Q: The target is the Gll0865 protein from Gloeobacterales: MRKVMVTLGALAALTVGAHPAFAETPTLSAILLGGNEVSSTGQANAGDQDGIGFIHVRIDPAKGQACYSLRVDNLGKPTVFHIHNAKAGVNGSVVVDLVPPDSADPGSINKCVPADPAVAEQILNQPLEFYVNFHTEEFPDGALRGQLFYRRF

The starting design is a 93-residue minibinder: DAREMQESLLRIILKYLKKRALEDAKGTGLERIGAELAALAEKFRRGDPTREEIDALVARYRRFLAKLPNTPKMKMRKAIIEAGLDMFDFFEF

Folding the sequences together gives this model.
């Protein structure tokens, strides 16, 4: 036992105070840009050239949950918002349904949504295989796109 | 690779910061400060800024944000700009 254990009956309190569970939950990020969009016919640079978005995502496979903080600017009316499974430049399937903000010039939303635990684990293991996609009325095939990455490069 | 992604993201954030410095200063009496920040953001977007240079830009930008009006729309824009500024903490220079 460590010398901290000598403080005895506070062992559980010390382990709680020393338990970094929330500090160990990684934050994933993406920067959402129109230049990252790929059209339904495969054309690159297909999105909103003036729009920008920033997202942070915390993923919890045990709860089957993804919680996110989205900030967007210079966009038209939001419609659809998802996480997809594919590398940059390739379109992939929807794997998490997100809720868009009411507006995007500017707009923001903080929310938790269900995420399949197996998908949540895959995202945490290989975030660059997944992208966030944001649609507007003006860009129904996708306005902004960005790959997920850990806060540190 | 991750370094190329970081450099691309850095330049895009700096482009956004330039736009916001110019546009959000209009009509506030802060136009000179906004123009100075926009020029600095553009200089860094075209070059290879150091950690120290980015930290100085961030500090100046935050002082600028504190002086801007705090309307509901501007509060939301300040939060978006702060999200962009926070990204620099995770980049390697």
């Amino acid at each position: 036992m460590r010398k901290v254990m000598v403080t005895l009956g506070a062992l559980a309190a010390l382990t709680v105070g020393a338990h970094p569970a929330f500090a160990e939950t990684p934050t994933l990020s993406a920067i959402l840009l129109g230049g990252n969009e790929v059209s339904s016919t495969g054309q690159a640079n297909a999105g909103d050239q003036d729009g920008i978005g920033f997202i942070h995502v915390r993923i919890d496979p045990a709860k089957g949950q993804a919680c996110y903080s989205l900030r967007v600017d210079n966009l038209g009316k939001p419609t659809v918002f998802h996480i997809h499974n594919a590398k940059a430049g390739v379109n992939g399937s929807v794997v998490v349904d997100l809720v868009p903000p009411d507006s995007a010039d500017p707009g923001s939303i903080n929310k938790c949504v269900p995420a399949d635990p197996a998908v949540a684990e895959q995202i945490l293991n290989q975030p660059l295989e997944f992208y966030v996609n944001f649609h507007t009325e003006e860009f129904p095939d996708g306005a902004l796109r960005g790959q997920l990455f850990y806060r540190r490069f | 690779d991750a370094r190329e992604m970081q450099e691309s993201l850095l330049r895009i954030i700096l482009k956004y910061l330039k736009k916001r410095a110019l546009e959000d200063a209009k009509g506030t009496g802060l136009e000179r400060i906004g123009a100075e920040l926009a020029a600095l953001a553009e200089k860094f977007r075209r070059g290879d800024p150091t950690r120290e240079e980015i930290d100085a830009l961030v500090a100046r930008y935050r002082r600028f944000l504190a002086k801007l009006p705090n309307t509901p729309k501007m509060k939301m824009r300040k939060a978006i700009i702060e999200a962009g500024l926070d990204m620099f903490d995770f980049f390697e220079f």

How does it sit?

A: Its first and fourth helices lie against target strands and loops. Binder Ile13 and Met87 cover target Ile31 and Phe54, while binder Tyr16, Arg20 and Arg77 converge on target Asp73. All structures and outcomes here are computed, not measured.

Q: Does changing binder Met87 to Arg improve on the starting design?

A: Yes, predicted binding improves greatly, and this design becomes the parent for further substitutions. In the fourth helix, Met touches target Ile31 and Phe54, Arg only Ile31. The benefit may be indirect: binder Lys15 gains a hydrogen bond to target Gln49's backbone, and binder Ala79 meets target Arg71.

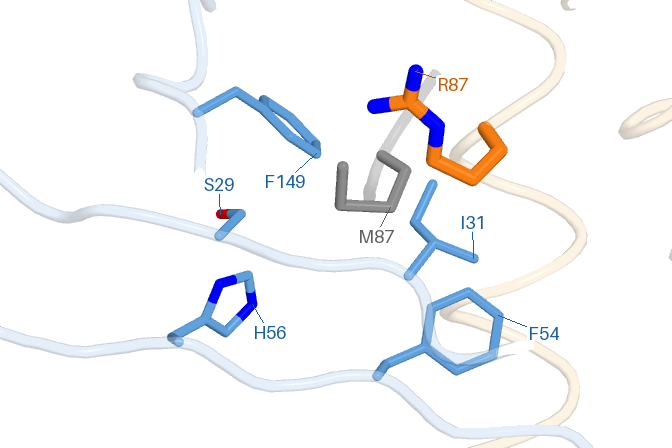
Met87 to Arg near target Ile31, Phe54 and His56, with the old side chain gray, the new orange and target residues blue. Throughout, dashed lines are the polar contacts of just the one model drawn; the text counts only contacts that most of the models share.

Q: Does Arg77 to Tyr lose affinity?

A: Yes, predicted affinity falls sharply. This fourth-helix Arg forms salt bridges with target Asp73 and Asp105 and rests on Pro106. Neutral Tyr cannot replace that charge pairing, which may be why no reliable binding arrangement emerges.

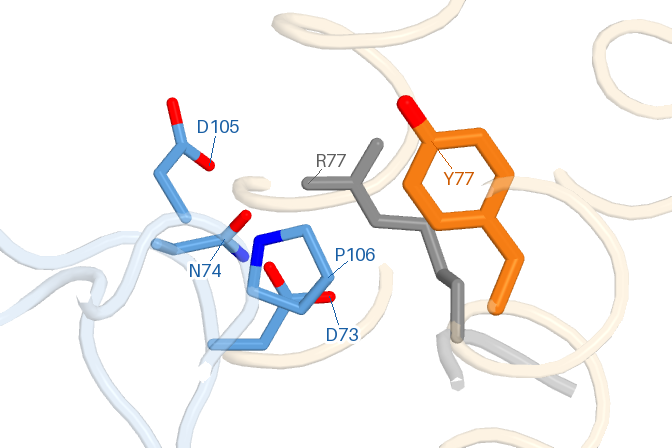
Arg77 to Tyr, overlaid on the parent's pose, near target Asp73, Asp105 and Pro106.

Q: What consequence does Met76 to Glu have?

A: Predicted binding is essentially unchanged, so Met stays. Both side chains lie along the target's Pro106, Gly107 and Ser108. Glu adds hydrogen bonds to Ser108, perhaps only repaying the cost of shedding water.

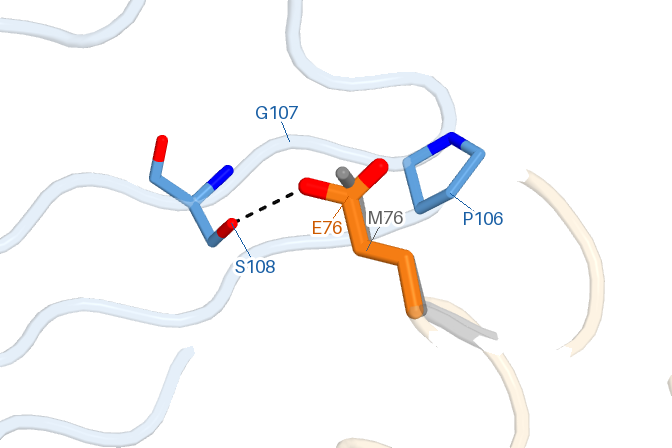
Met76 to Glu beside target Pro106, Gly107 and Ser108.

Q: Does Met76 to Tyr make a better or worse binder?

A: A much worse one, as modelled. Tyr keeps target Pro106 and Ser108 but loses Gly107. A rigid ring probably follows this stretch less well than flexible Met or Glu.

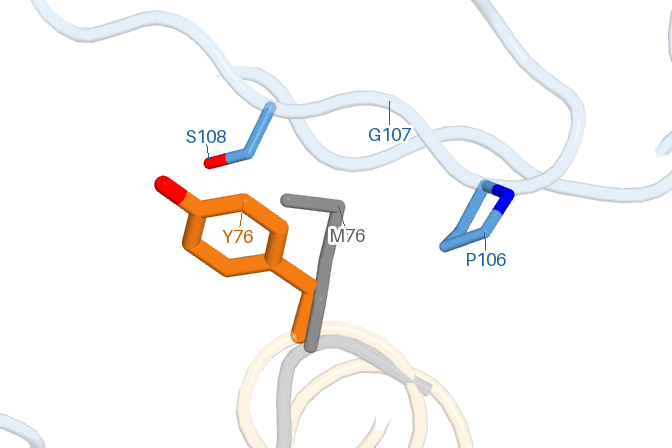
Met76 to Tyr beside target Pro106, Gly107 and Ser108.

Q: In which direction does Asp86 to Pro push binding?

A: Downward, in the prediction. Neither residue steadily touches the target, but the binder shifts and its Ala79 leaves target Arg71. Proline lacks a backbone hydrogen-bond donor and may distort the fourth helix.

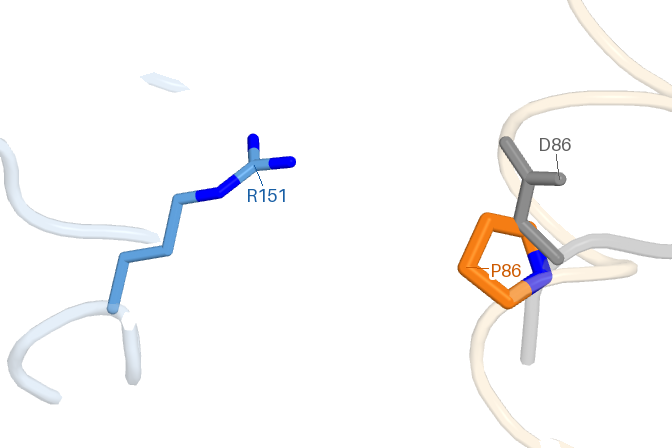
Asp86 to Pro near target Arg151.

Q: Is Lys73 to Tyr an improvement over the parent?

A: No, it is a predicted step backward. Both residues touch target Pro106, though binder Lys15 loses its bond to target Gln49. Removing a positive charge near target Asp105 might matter, but the contacts leave the cause unclear.

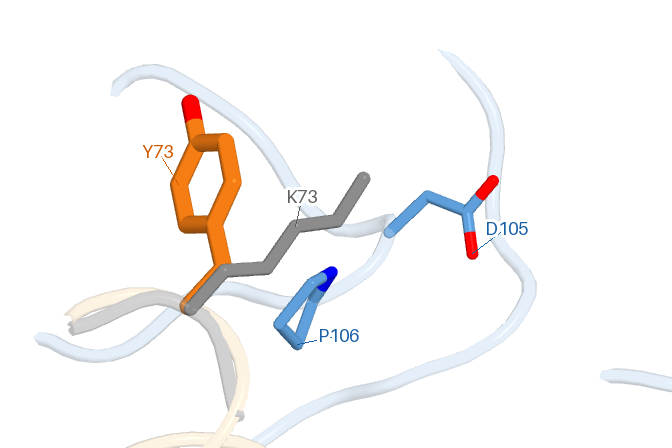
Lys73 to Tyr near target Asp105 and Pro106.

Q: Does Tyr16 to Arg cost affinity?

A: Yes, the computed loss is large. From the first helix, Tyr lies against target Ile52, Asp73 and Asn74 and hydrogen-bonds to Asp73. Arg keeps Ile52 but bonds to target Asp50's backbone instead, and binder Arg20 loses its salt bridge to Asp73. The ring and hydroxyl seem to organize this area.

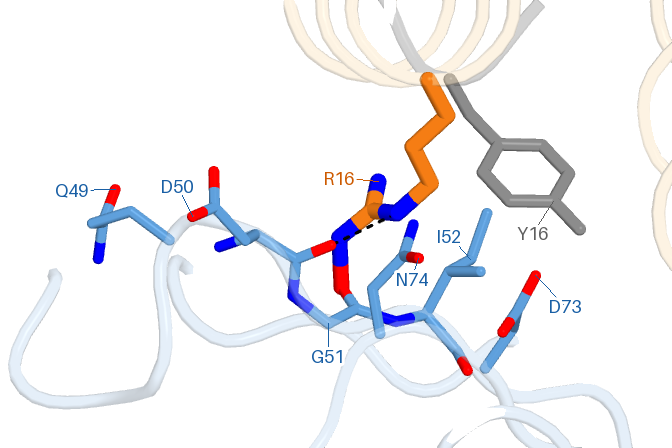
Tyr16 to Arg among target Asp50, Ile52, Asp73 and Asn74.

Q: What does Asp1 to Glu do to binding?

A: Nothing appreciable is predicted. The binder's first residue stays acidic and has no lasting target contact either way.

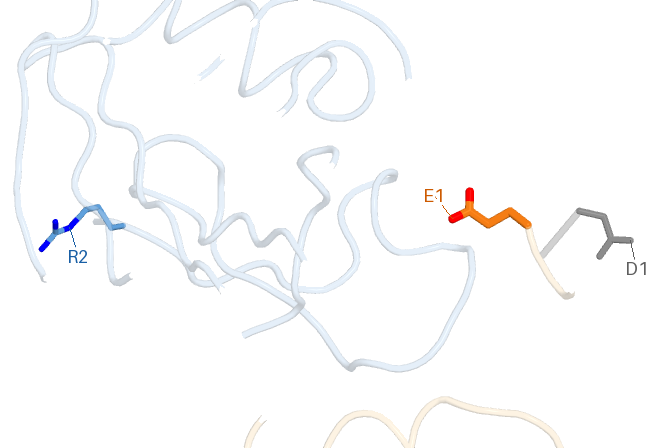
Asp1 to Glu with target Arg2.

Q: Is the binder better or worse with Arg20 to Gln?

A: Worse, by prediction. This first-helix Arg makes a salt bridge to target Asp73 and a hydrogen bond to Asn74. Shorter, neutral Gln only grazes them, and binder Lys15 lets go of target Gln49.

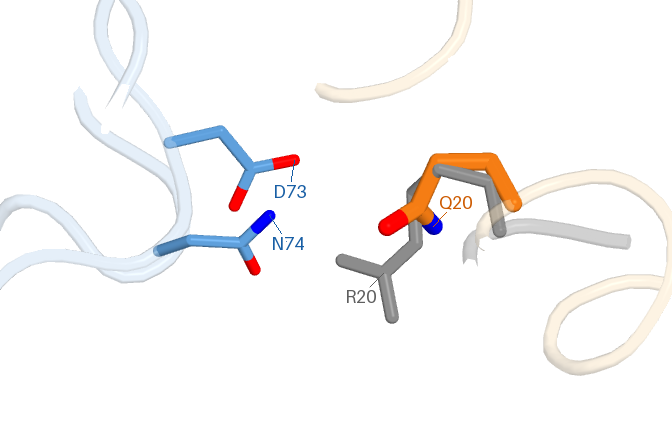
Arg20 to Gln near target Asp73 and Asn74.

Q: Which way does Ile80 to Thr move binding?

A: Upward, as computed, making this the new parent. In the fourth helix, Thr keeps Ile's contacts with target Phe54 and Arg71 but drops Asp73. Binder Ile13 and Tyr16 now reach Phe54, and binder Arg87 hydrogen-bonds to target His56. A smaller side chain may let the helices settle better, although binder Lys15 loses a salt bridge to target Asp50 and binder Met76 leaves target Ser108.

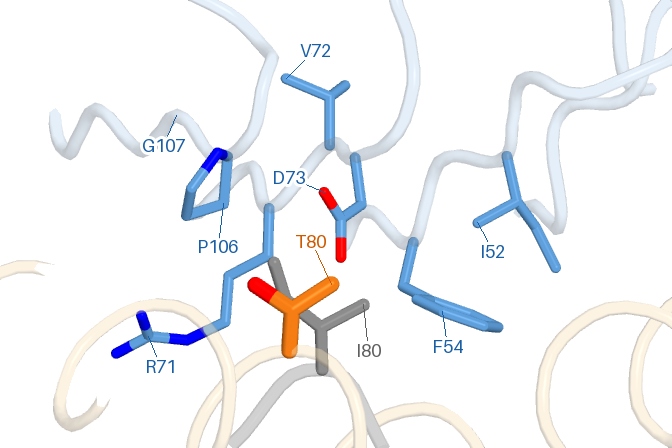
Ile80 to Thr near target Phe54, Arg71 and Asp73.

Q: Does Phe90 to Gln improve on this parent?

A: No, modelled binding declines. At the fourth helix's end, Phe spans target Ser29, Phe149, Arg151 and Phe153. Gln retains only Arg151, and a new hydrogen bond to its backbone apparently cannot replace the ring's broad packing.

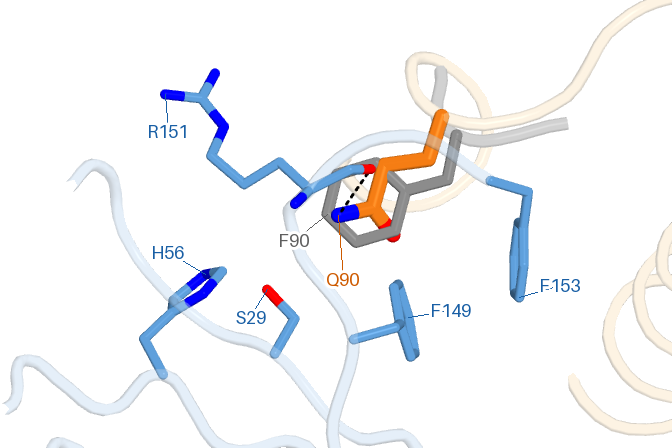
Phe90 to Gln among target Ser29, Phe149, Arg151 and Phe153.

Q: Is affinity lost with Ile13 to Val?

A: No, predicted affinity is about the same, and Ile stays. This first-helix Ile rests on target Phe54, whereas Val just brushes Phe54 and Ile31. Remaining nonpolar may be enough.

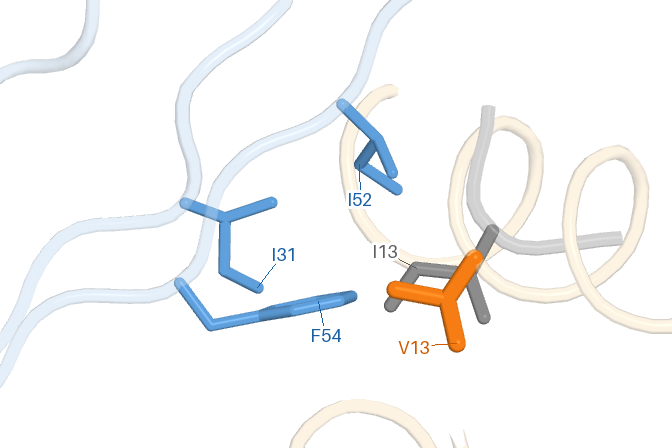
Ile13 to Val near target Ile31 and Phe54.

Q: What follows from reverting Arg87 to Met?

A: Predicted binding becomes much weaker. Both now touch target Ile31 and Phe54, but Met cannot keep the hydrogen bond to His56. The binder also loses contacts with target Gln49, Arg71 and Ser29. Arg's earlier advantage came without the His56 bond, so it may act through the binder's overall seating.

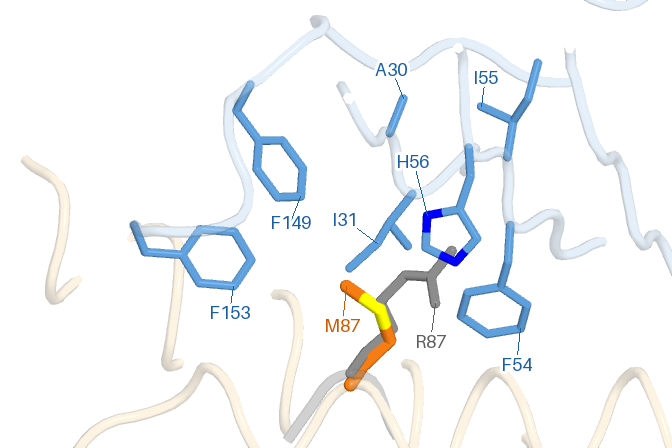
Arg87 to Met near target Ile31, Phe54 and His56.

Q: Does Ile13 to Arg give a better or worse binder?

A: A far worse one, in the model. Arg trades target Phe54 for Ile31, probably placing charge where water is scarce. Contacts rearrange elsewhere, and a new salt bridge from binder Asp86 to target Arg151 does not compensate.

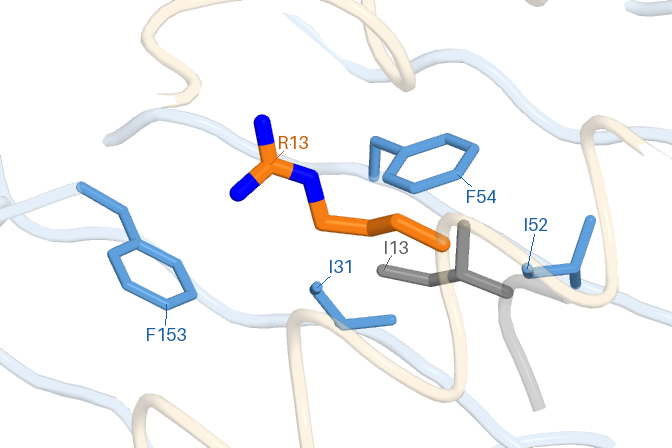
Ile13 to Arg near target Ile31, Ile52 and Phe54.

Q: Where does Ile13 to Lys push binding?

A: Steeply downward, as predicted. Lys still touches target Phe54, but the binder shifts and its Met5 and Leu9 leave target Phe153. Again, positive charge seems unsuited to this nonpolar patch.

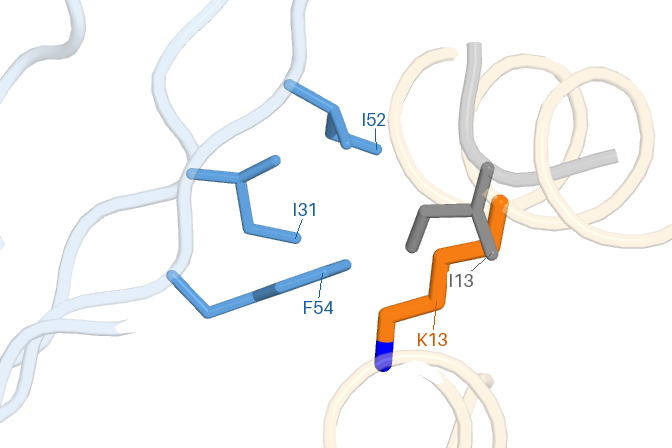
Ile13 to Lys near target Ile31, Ile52 and Phe54.

Q: Is Thr80 to Trp an improvement?

A: No, it is a large predicted setback. Trp adds contacts with target Val72 and Asp73, including a bond to Val72's backbone, but binder Ile13 and Tyr16 lose target Phe54. Its bulk plausibly props the helices away, consistent with Thr outperforming Ile.

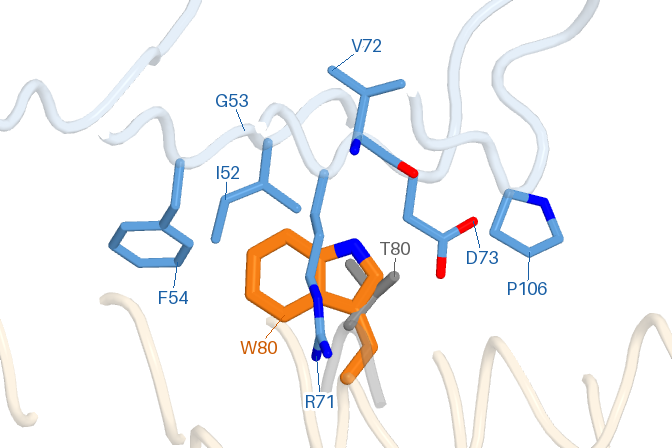
Thr80 to Trp near target Phe54, Arg71, Val72 and Asp73.

Q: Does Glu4 to Ala sacrifice affinity?

A: No, computed affinity holds, and the parent stands. Neither side chain at this first-helix position steadily engages the target.

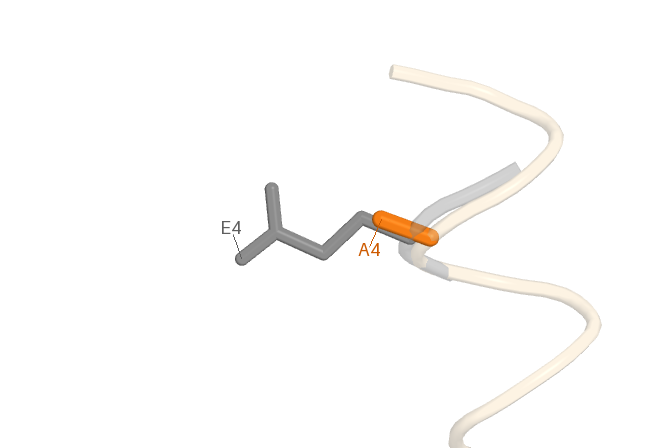
Glu4 to Ala, with no target residue close enough to draw.

Q: What effect does Ile12 to Gly have?

A: Predicted binding becomes stronger, and the substitution is kept. Ile presses on target Leu33, while Gly scarcely meets Leu33 or Ile52. Binder Met5 gains target Leu128 and Phe149, and binder Ile13 gains target Ile31, though binder Arg20 loses its salt bridge to target Asp73. Removing bulk may reseat the first helix, despite glycine's usual cost to helix stability.

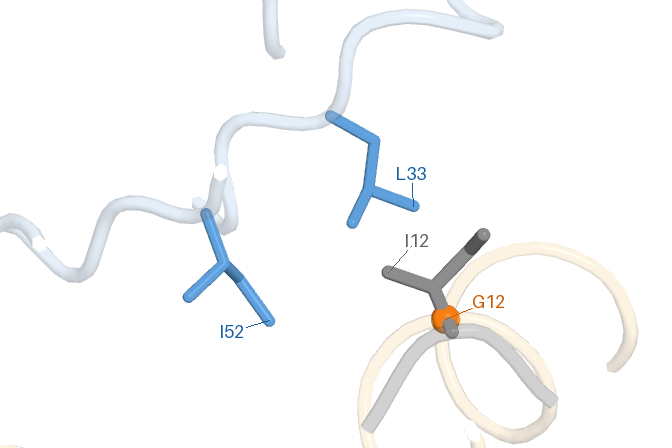
Ile12 to Gly near target Leu33 and Ile52.

Q: Which design is best overall?

A: The one combining Met87 to Arg, Ile80 to Thr and Ile12 to Gly, with a confidently modelled interface and far better predicted binding than the start: DAREMQESLLRGILKYLKKRALEDAKGTGLERIGAELAALAEKFRRGDPTREEIDALVARYRRFLAKLPNTPKMKMRKATIEAGLDRFDFFEF

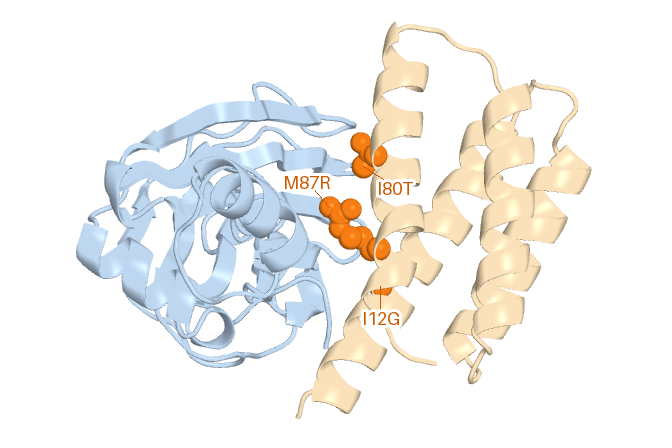
The final complex, with the target pale blue, the binder pale orange and side chains that differ from the start as orange spheres.

Q: What does this target want from a binder?

A: The predictions favor nonpolar cover for target Ile31, Phe54, Phe149 and Phe153, including Ile or Val at binder position 13 and Phe at 90. Beside these they favor Arg at 87 over Met. Around target Asp73, Asn74 and Asp105, they favor binder Tyr16 for packing and hydrogen bonding, Arg77 for salt bridges, and Arg20 for its long polar reach. Small residues suit binder positions 12 and 80, and flexible ones suit 73 and 76, along target Pro106.

They disfavor positive charge at binder position 13, Trp at 80, Tyr at 73, 76 or 77, and Pro at 86. An added hydrogen bond is not expected to help when it costs the surrounding packing.